The target is ribonuclease VapC from Thermoprotei archaeon.

Target sequence: MMAEYLVDASALYPLILKLREEILSYADKLAVLDLTLYEVGNVLWKEHKKGKIKDLGSSAALFQEALAPLNRLTVDNLEEVLKVAVERNLTFYDASYVYVAEKLSLKLVTEDEEILEKCSDAVNLEIFSKSLRAQE

Starting antibody, heavy and light variable domains: VH: QVQLQQSGPELVRPGVSVKISCKGSGHDFTYSYFHWVRQSHVKSLEWIGVIYPYNGYTNYNQRFKGKATMTVDKSSSTAYLELARLTSEDSAIYYCSRGDKDNPMILDYWGQGTTLTVSS VL: DIMLTQSPLSLPVSLGDQASISCRSSQGLLFEFFGNRLEWYLQKPGQSPKLLIYKGSNRASGVPDRFSGSGSGTDFILKISRVEAEDLGVYYCFQSKSTPVTFGGGTKLEIK

The structures and outcomes described here are all model predictions; none was measured in an experiment.

### Trial 1: heavy Y33L + light T99A

The first trial joined heavy Y33L, in CDR-H1, with light T99A, in CDR-L3. It seems that this pair, placed in the starting design, was strongly unfavorable to predicted binding, so the starting design remained the incumbent. Counting straight along each chain, heavy Y33 had packed against the target's L104, while light T99 made only slight contact with the target's A3, E4, L104 and S105. The model could not place the altered complex with confidence, so the new contacts can't be read. One likely factor is that leucine lacks tyrosine's broad aromatic ring, but the trial doesn't separate the two swaps.

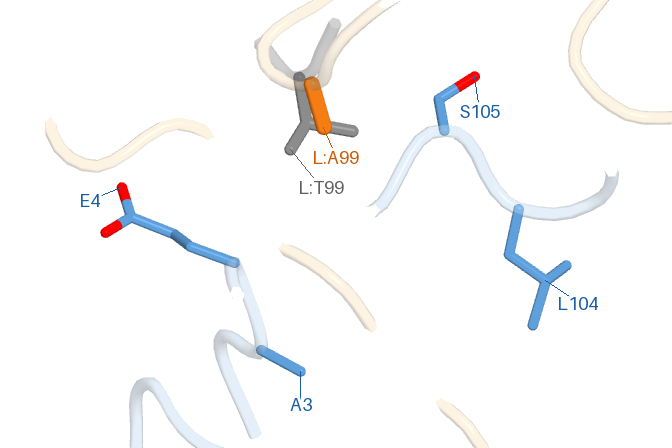
Light T99A, with the target's A3, E4, L104 and S105. These views use one predicted model apiece and draw its polar contacts as dashes; the description keeps to bonds found in a majority of the models.

### Trial 2: light K97R + light S98A

Two neighboring swaps in CDR-L3 came next, light K97R and light S98A. Once they were adopted, the binder was predicted to hold the target more loosely, and the incumbent stayed. The change at 97 kept the positive charge, and arginine formed the same salt bridge with the target's D121 that lysine had. Light S98 had lightly touched the target's A3 and S105; alanine reached only S105. Away from the swaps, the backbones of light F33 and F34 lost their hydrogen bonds to the target's E102. Those losses may explain the result better than the charge, which was preserved.

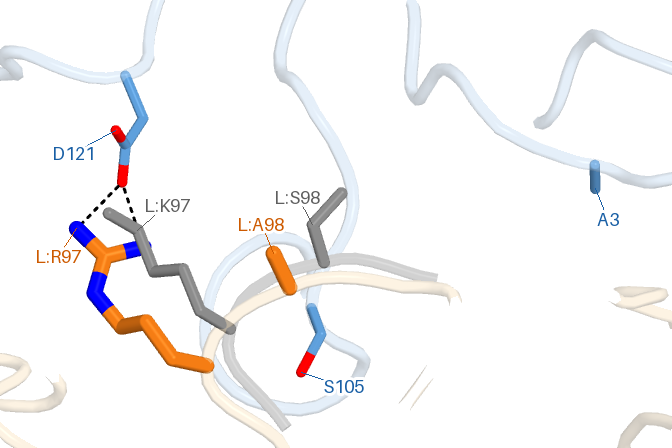
Light K97R and S98A, with the target's A3, S105 and D121.

### Trial 3: heavy Y54D + heavy N59D + light F31A + light F34A

This trial placed two aspartates in CDR-H2, heavy Y54D and N59D, and two alanines in CDR-L1, light F31A and F34A. If tested, the combination would be expected to come out behind the incumbent, which was retained. Heavy 54 had no steady contact with the target before or after. Heavy N59 had packed on the target's E4; aspartate only grazed M1, M2, A3 and L106. Light F31 had packed on the target's E102, and alanine left just a light touch there and on D121. Light A34 kept its backbone hydrogen bond to E102 but lost the ring's packing on Y99, E102 and K103. A few new contacts formed nearby without rescuing the prediction. The lost aromatic surface at light 31 is a plausible contributor, though four swaps moved together.

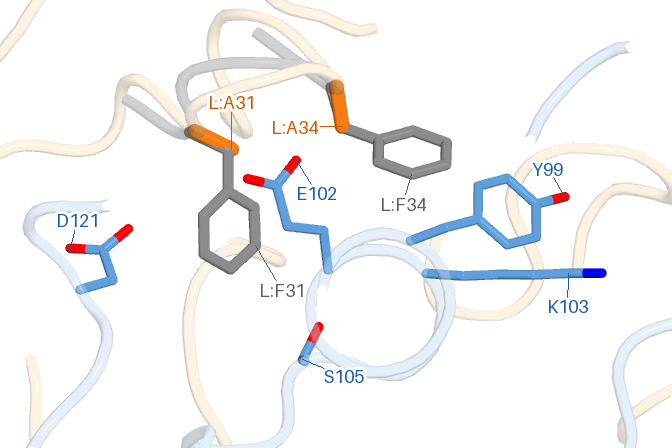
Light F31A and F34A, with the target's Y99, E102, K103, S105 and D121.

### Trial 4: light E32Q + light F34M

Both swaps here lay in CDR-L1: light E32Q and light F34M. When they were modeled, the complex with the target was essentially unaffected, and the incumbent was kept. Glutamine has no charge, so the salt bridge from light E32 to the target's R88 disappeared. In exchange, Q32 packed on R88, and its side chain hydrogen-bonded to the backbone of the target's K118. Light M34 reproduced phenylalanine's contacts with Y99, E102 and K103, including the backbone hydrogen bond to E102. Methionine is long and nonpolar, which probably let it cover much the same surface.

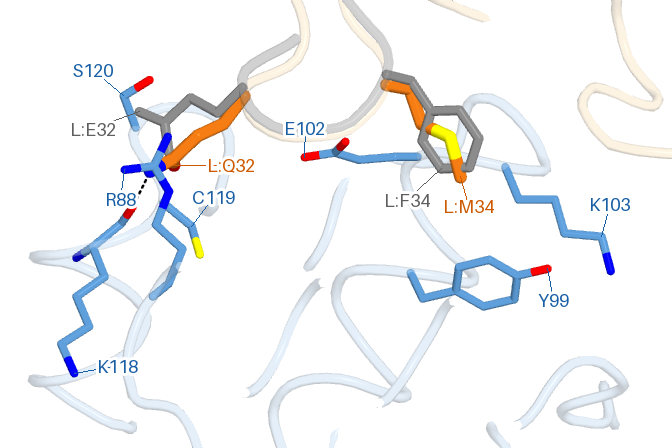
Light E32Q and F34M, with the target's R88, Y99, E102, K103, K118, C119 and S120.

### Trial 5: heavy N59T + light K97S

Heavy N59T, in CDR-H2, was paired with light K97S, in CDR-L3. With both applied, binding to the target is presumably much reduced, and the incumbent stood. Heavy N59 had packed on the target's E4, and light K97 had formed a salt bridge with D121. The altered complex was modeled too uncertainly to show what replaced them. Serine is uncharged and cannot make that salt bridge, which may be part of the loss, but the heavy-chain swap could matter as much.

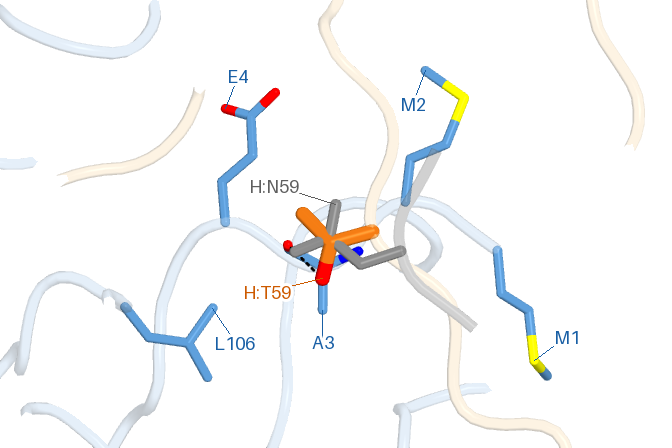
Heavy N59T, with the target's M1, M2, A3, E4 and L106.

### Trial 6: light F34V + light S96R

Light F34V, in CDR-L1, was tried with light S96R, in CDR-L3. Together they weakened predicted binding to the target by a large margin, and the incumbent was unchanged. Phenylalanine 34 had packed on the target's Y99, E102 and K103, while the backbone of light S96 had hydrogen-bonded to S105. No reliable arrangement emerged for the new side chains. Arginine is far larger than serine and may have crowded the spot beside S105, though valine's part can't be ruled out.

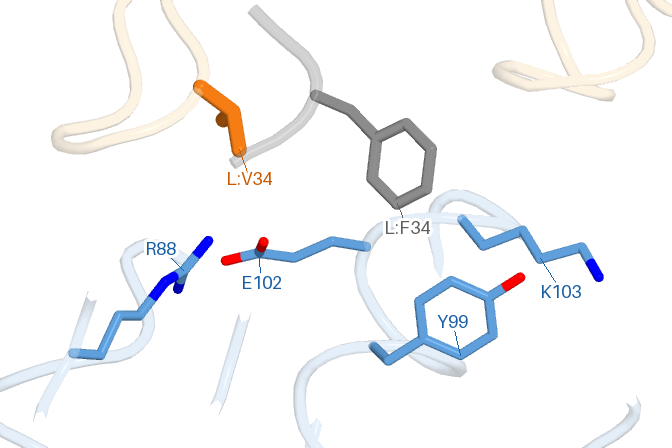
Light F34V, with the target's R88, Y99, E102 and K103.

### Trial 7: heavy N55W

A single swap in CDR-H2, heavy N55W, was tried alone. It seems that tryptophan here was strongly unfavorable to predicted binding, and the incumbent remained. Asparagine 55 had made only light contact with the target's R72 and L73. The model gave no dependable view of tryptophan's contacts, but with nothing else altered, the predicted loss belongs to this swap. The likely problem is size: a bulky ring system replaced a small polar side chain at the edge of the contact.

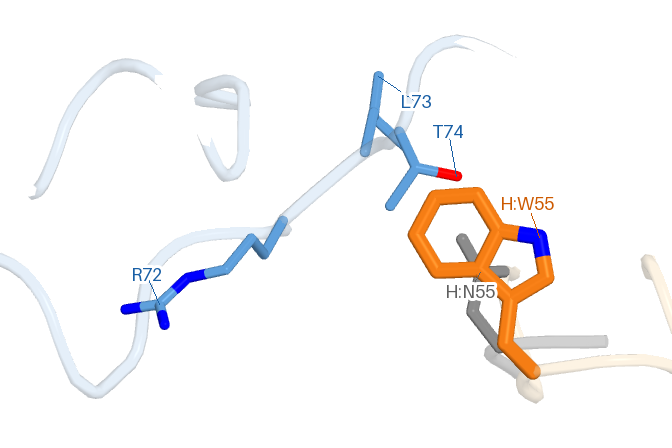
Heavy N55W, with the target's R72, L73 and T74.

### Trial 8: light F31L + light F34K

Two CDR-L1 phenylalanines were replaced, with light F31L and light F34K. Once both were adopted, the binder was predicted to hold the target far more loosely, so the incumbent stayed in place. Light F31 had packed on the target's E102, and light F34 on Y99, E102 and K103. The new contacts could not be resolved with confidence. Lysine at 34 would bring a positive charge close to the target's own K103, so repulsion is one possible cause.

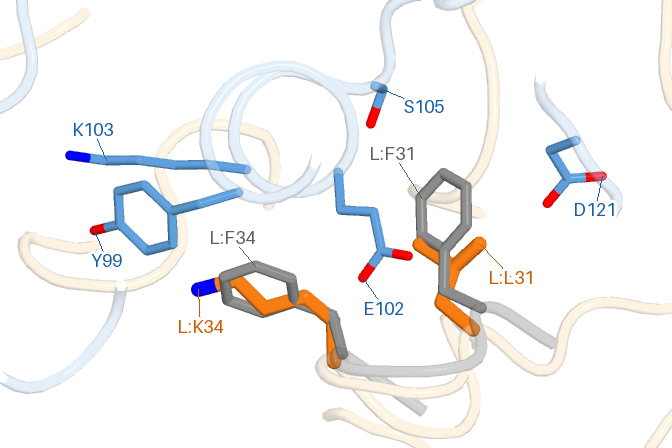
Light F31L and F34K, with the target's Y99, E102, K103, S105 and D121.

### Trial 9: heavy T58D

This trial made one swap in CDR-H2, heavy T58D. If tested, it would be expected to come out ahead of the incumbent, and it was carried forward as the new one. Threonine 58 had barely met the target's N71. Aspartate's side chain instead hydrogen-bonded to the backbone of the target's M1. Nearby, heavy Y60 gained a backbone-to-backbone hydrogen bond with M1, light F33 packed on R88, and light T99 hydrogen-bonded to the backbone of A3. M1 begins the target chain, so its backbone may carry a positive charge, which would suit a negative aspartate. As the only swap, T58D can take the credit for the predicted gain.

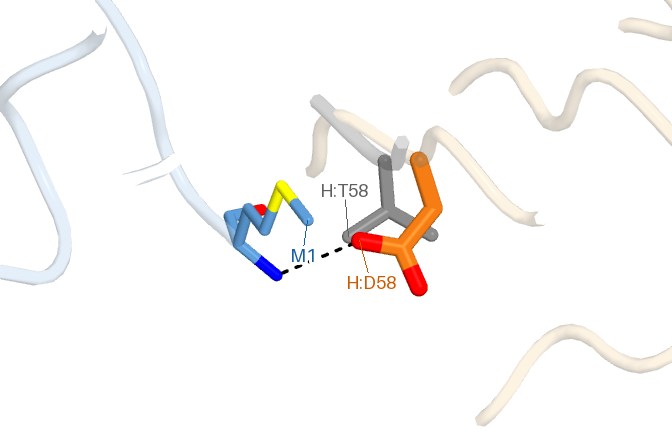
Heavy T58D, with the target's M1.

### Trial 10: heavy D58A + heavy P104L + light F33H + light T99S

Four swaps were made on the new incumbent: heavy D58A in CDR-H2, heavy P104L in CDR-H3, light F33H in CDR-L1 and light T99S in CDR-L3. When they were modeled, the complex with the target was strongly destabilized, and none was kept. Before the change, heavy D58 bonded to the backbone of the target's M1, and heavy P104 packed on K103. Light F33 packed on V84, E87, R88, V98 and E102, while light T99 bonded to A3 and S105. The replacements had no trustworthy placement. Alanine cannot make aspartate's side-chain hydrogen bond, a probable contributor, but the four effects remain tangled.

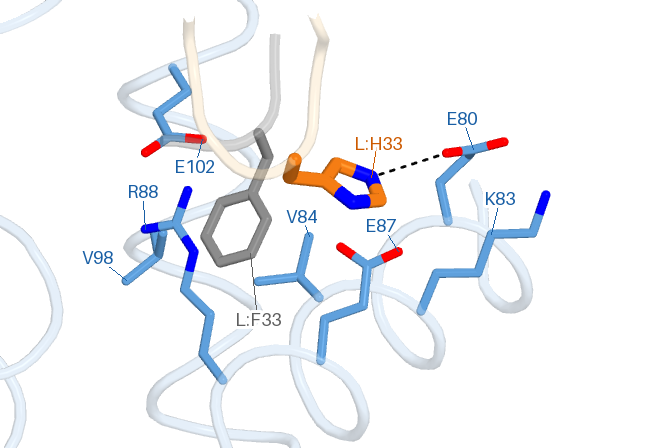
Light F33H, with the target's E80, K83, V84, E87, R88, V98 and E102.

### Trial 11: heavy N59I + light E32L

Heavy N59I, in CDR-H2, was combined with light E32L, in CDR-L1. With these applied, binding to the target is presumably reduced, and the incumbent was retained. The side chain of heavy N59 had hydrogen-bonded to the backbone of the target's A3; isoleucine only brushed M2, L104 and L106. Light E32 had packed on C119 and hydrogen-bonded to S120 through its side chain. Leucine lost both contacts, packing on R88 instead, while its backbone bonded to R88 and E102. Both newcomers are nonpolar and cannot replace side-chain hydrogen bonds, which probably contributed to the loss.

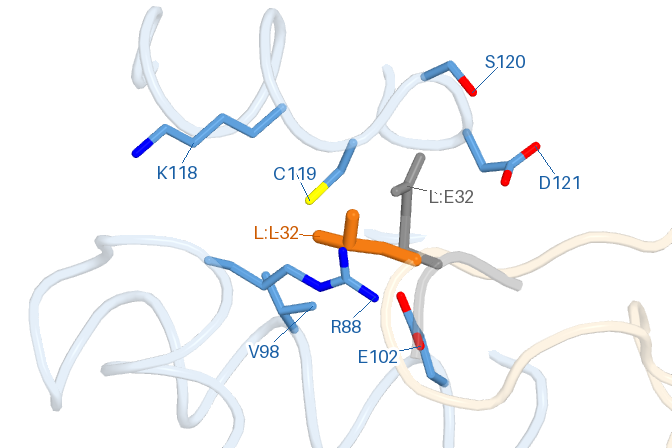
Light E32L, with the target's R88, V98, E102, K118, C119, S120 and D121.

### Trial 12: heavy Y57A + light F34I

Heavy Y57A, in CDR-H2, was joined by light F34I, in CDR-L1. The pair sharply weakened predicted binding to the target, leaving the incumbent as it was. Heavy Y57 had packed on the target's L73 and L104, and light F34 on Y99, E102 and K103. What the new residues did could not be judged from the model. Alanine is too small to cover the area tyrosine's ring had covered, a plausible reason, though isoleucine may share the blame.

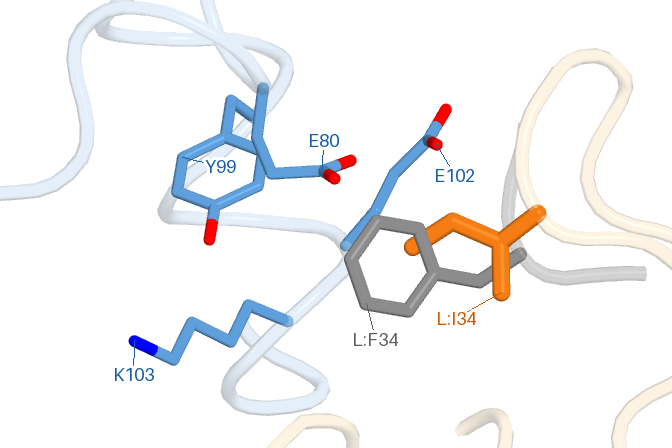
Light F34I, with the target's E80, Y99, E102 and K103.

### Trial 13: light F31N + light E32Q

Adjacent swaps in CDR-L1, light F31N and light E32Q, were tried together. It seems that the pair, placed in the incumbent, was strongly unfavorable to predicted binding, and it was set aside. Light F31 had packed on the target's E102 and D121; asparagine kept only a hydrogen bond to D121. Light Q32 packed on S120 but lost glutamate's contact with C119 and its hydrogen bonds. The backbones of light F33 and F34 also released E102. Asparagine's smaller side chain offers less surface for packing, which may have loosened this part of the loop.

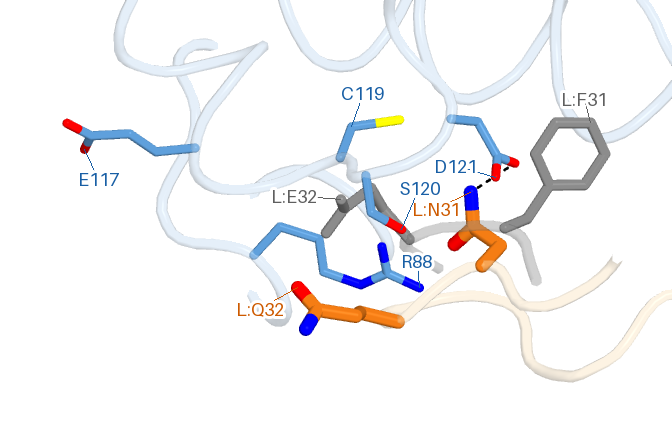
Light F31N and E32Q, with the old binder laid onto the new pose, beside the target's R88, E117, C119, S120 and D121.

### Trial 14: light E32T + light F34G

Light E32T and light F34G changed CDR-L1 again. Once they were adopted, the binder was predicted to hold the target more tightly, and both were carried forward. Light T32 still packed on the target's C119, and its side chain hydrogen-bonded to the backbone of S120 and to D121. Glycine 34 lost all the ring's packing but kept its backbone hydrogen bond to E102. Heavy M105 gained packing on S105. The salt bridge between light K97 and D121 vanished, so that bridge was not essential to a better prediction. Threonine's small, uncharged polar side chain may suit the area near D121, but the trial cannot divide credit between the swaps.

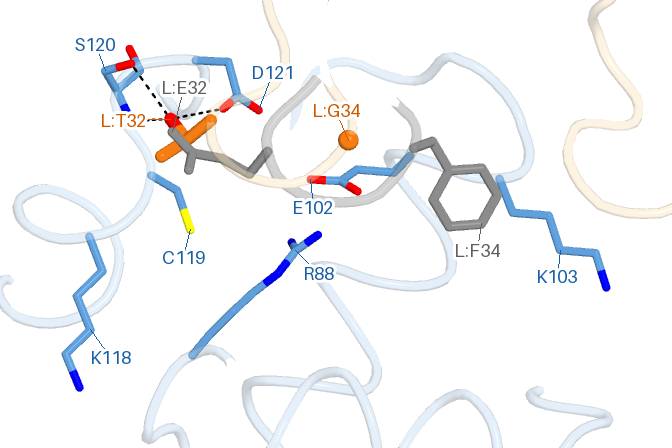
Light E32T and F34G, with the target's R88, E102, K103, K118, C119, S120 and D121.

### Trial 15: light F31R + light G34F + light S96P + light T99I

Four light-chain swaps followed: F31R and G34F in CDR-L1, S96P and T99I in CDR-L3. If tested, the set would be expected to come out ahead of the incumbent, and all four were carried forward. Arginine 31 kept the packing on the target's E102 and D121, adding a salt bridge with D121 and a side-chain hydrogen bond to the backbone of L106. Light F34 regained its packing on Y99, E102 and K103. Proline 96 preserved the backbone hydrogen bond to S105. Isoleucine 99 gave up the bond to A3 but kept its contacts with S105. Light T32 lost its bonds to S120 and D121. Arginine's positive charge facing the negative D121 is a likely help, though no single swap was isolated.

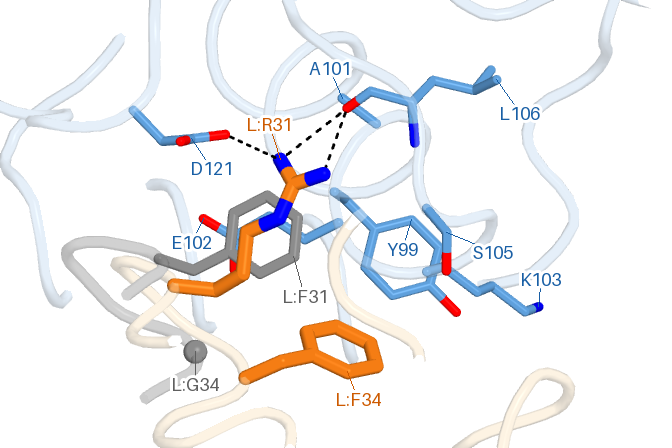
Light F31R and G34F, with the target's Y99, A101, E102, K103, S105, L106 and D121.

### Trial 16: heavy Y33F + heavy P104G

Heavy Y33F, in CDR-H1, was paired with heavy P104G, in CDR-H3. When they were modeled, the complex with the target was destabilized, and the incumbent stayed. Phenylalanine 33 still packed on the target's L104. Glycine 104, however, lost proline's contact with K103, while light T32 gained a hydrogen bond to D121. Glycine has no side chain to cover K103, a probable cause, though the hydroxyl removed from heavy 33 could also have counted.

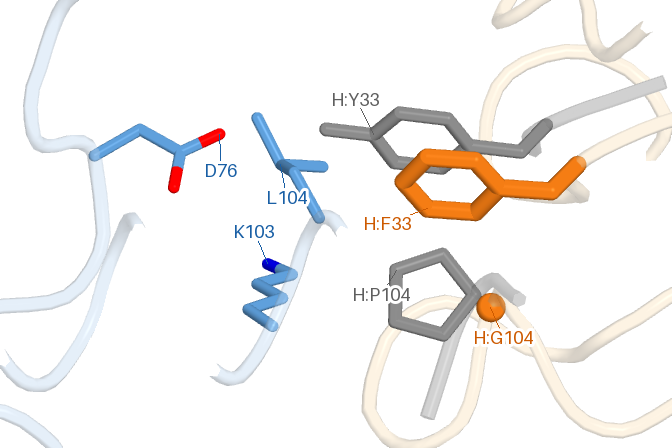
Heavy Y33F and P104G, with the target's D76, K103 and L104.

### Trial 17: heavy N59W

One swap in CDR-H2, heavy N59W, was made alone. With it applied, binding to the target is presumably much reduced, and the incumbent was kept. Asparagine 59 had packed on the target's M1 and M2, and its side chain had hydrogen-bonded to the backbone of A3. Tryptophan packed on A3 and L104 instead. Heavy Y57 lost its contacts with M1 and L104, and heavy Y60 lost its backbone bond with M1. Tryptophan's bulk probably disturbed these neighbors.

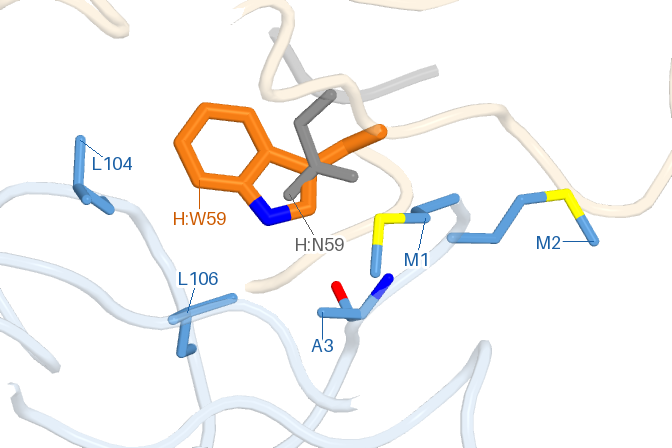
Heavy N59W, with the target's M1, M2, A3, L104 and L106.

### The final design

The design adopted in trial 15 finished as the overall best, predicted to be far ahead of the starting antibody. It differs from the start by heavy T58D and light F31R, E32T, S96P and T99I; light 34 is phenylalanine, as it was originally.

Final antibody, heavy and light variable domains: VH: QVQLQQSGPELVRPGVSVKISCKGSGHDFTYSYFHWVRQSHVKSLEWIGVIYPYNGYDNYNQRFKGKATMTVDKSSSTAYLELARLTSEDSAIYYCSRGDKDNPMILDYWGQGTTLTVSS VL: DIMLTQSPLSLPVSLGDQASISCRSSQGLLRTFFGNRLEWYLQKPGQSPKLLIYKGSNRASGVPDRFSGSGSGTDFILKISRVEAEDLGVYYCFQPKSIPVTFGGGTKLEIK

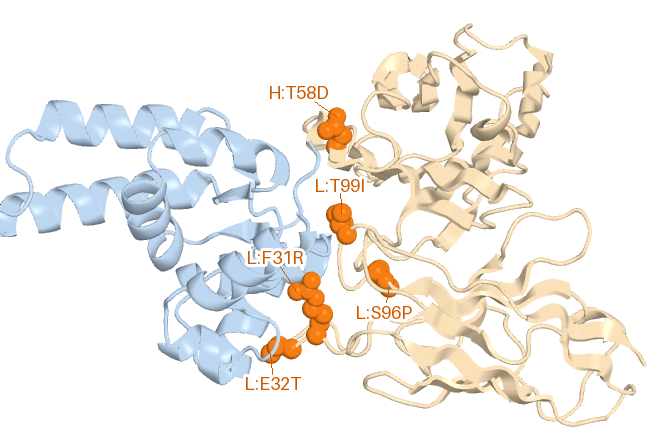
The whole final complex, with the target in pale blue, the binder in pale orange, and the side chains that differ from the start as orange spheres.

### What this target wants from a binder

At the target's first residues, the predictions favor a compact, polar CDR-H2. Aspartate at heavy 58, bonded to the backbone of M1, has the clearest support because it was tested alone. Asparagine at heavy 59 is best kept: tryptophan alone was predicted to do serious harm, and aspartate, threonine and isoleucine all appeared in losing combinations. Tryptophan at heavy 55 is also best avoided.

Around L73, K103 and L104, the predictions favor keeping tyrosine at heavy 33 and 57 and proline at heavy 104. Every trial that replaced one of them lost ground, though always alongside other swaps.

Against E102 and D121, light 31 seems to want a side chain that can both pack and pair with negative charge, as arginine does. Alanine, leucine and asparagine there all came in losing sets. Light 32 fared well as threonine, but only in company. Light 34 is less clear-cut: phenylalanine serves well, methionine came in a neutral pair and glycine in a favorable one, while valine, isoleucine and lysine came in poor ones.

Near S105, proline at light 96 and isoleucine at light 99 belong to the favored design, whereas arginine at 96 and alanine or serine at 99 came with large predicted losses. The broad advice is to keep the aromatic packing, match the target's charges, and avoid bulk where CDR-H2 meets the target closely.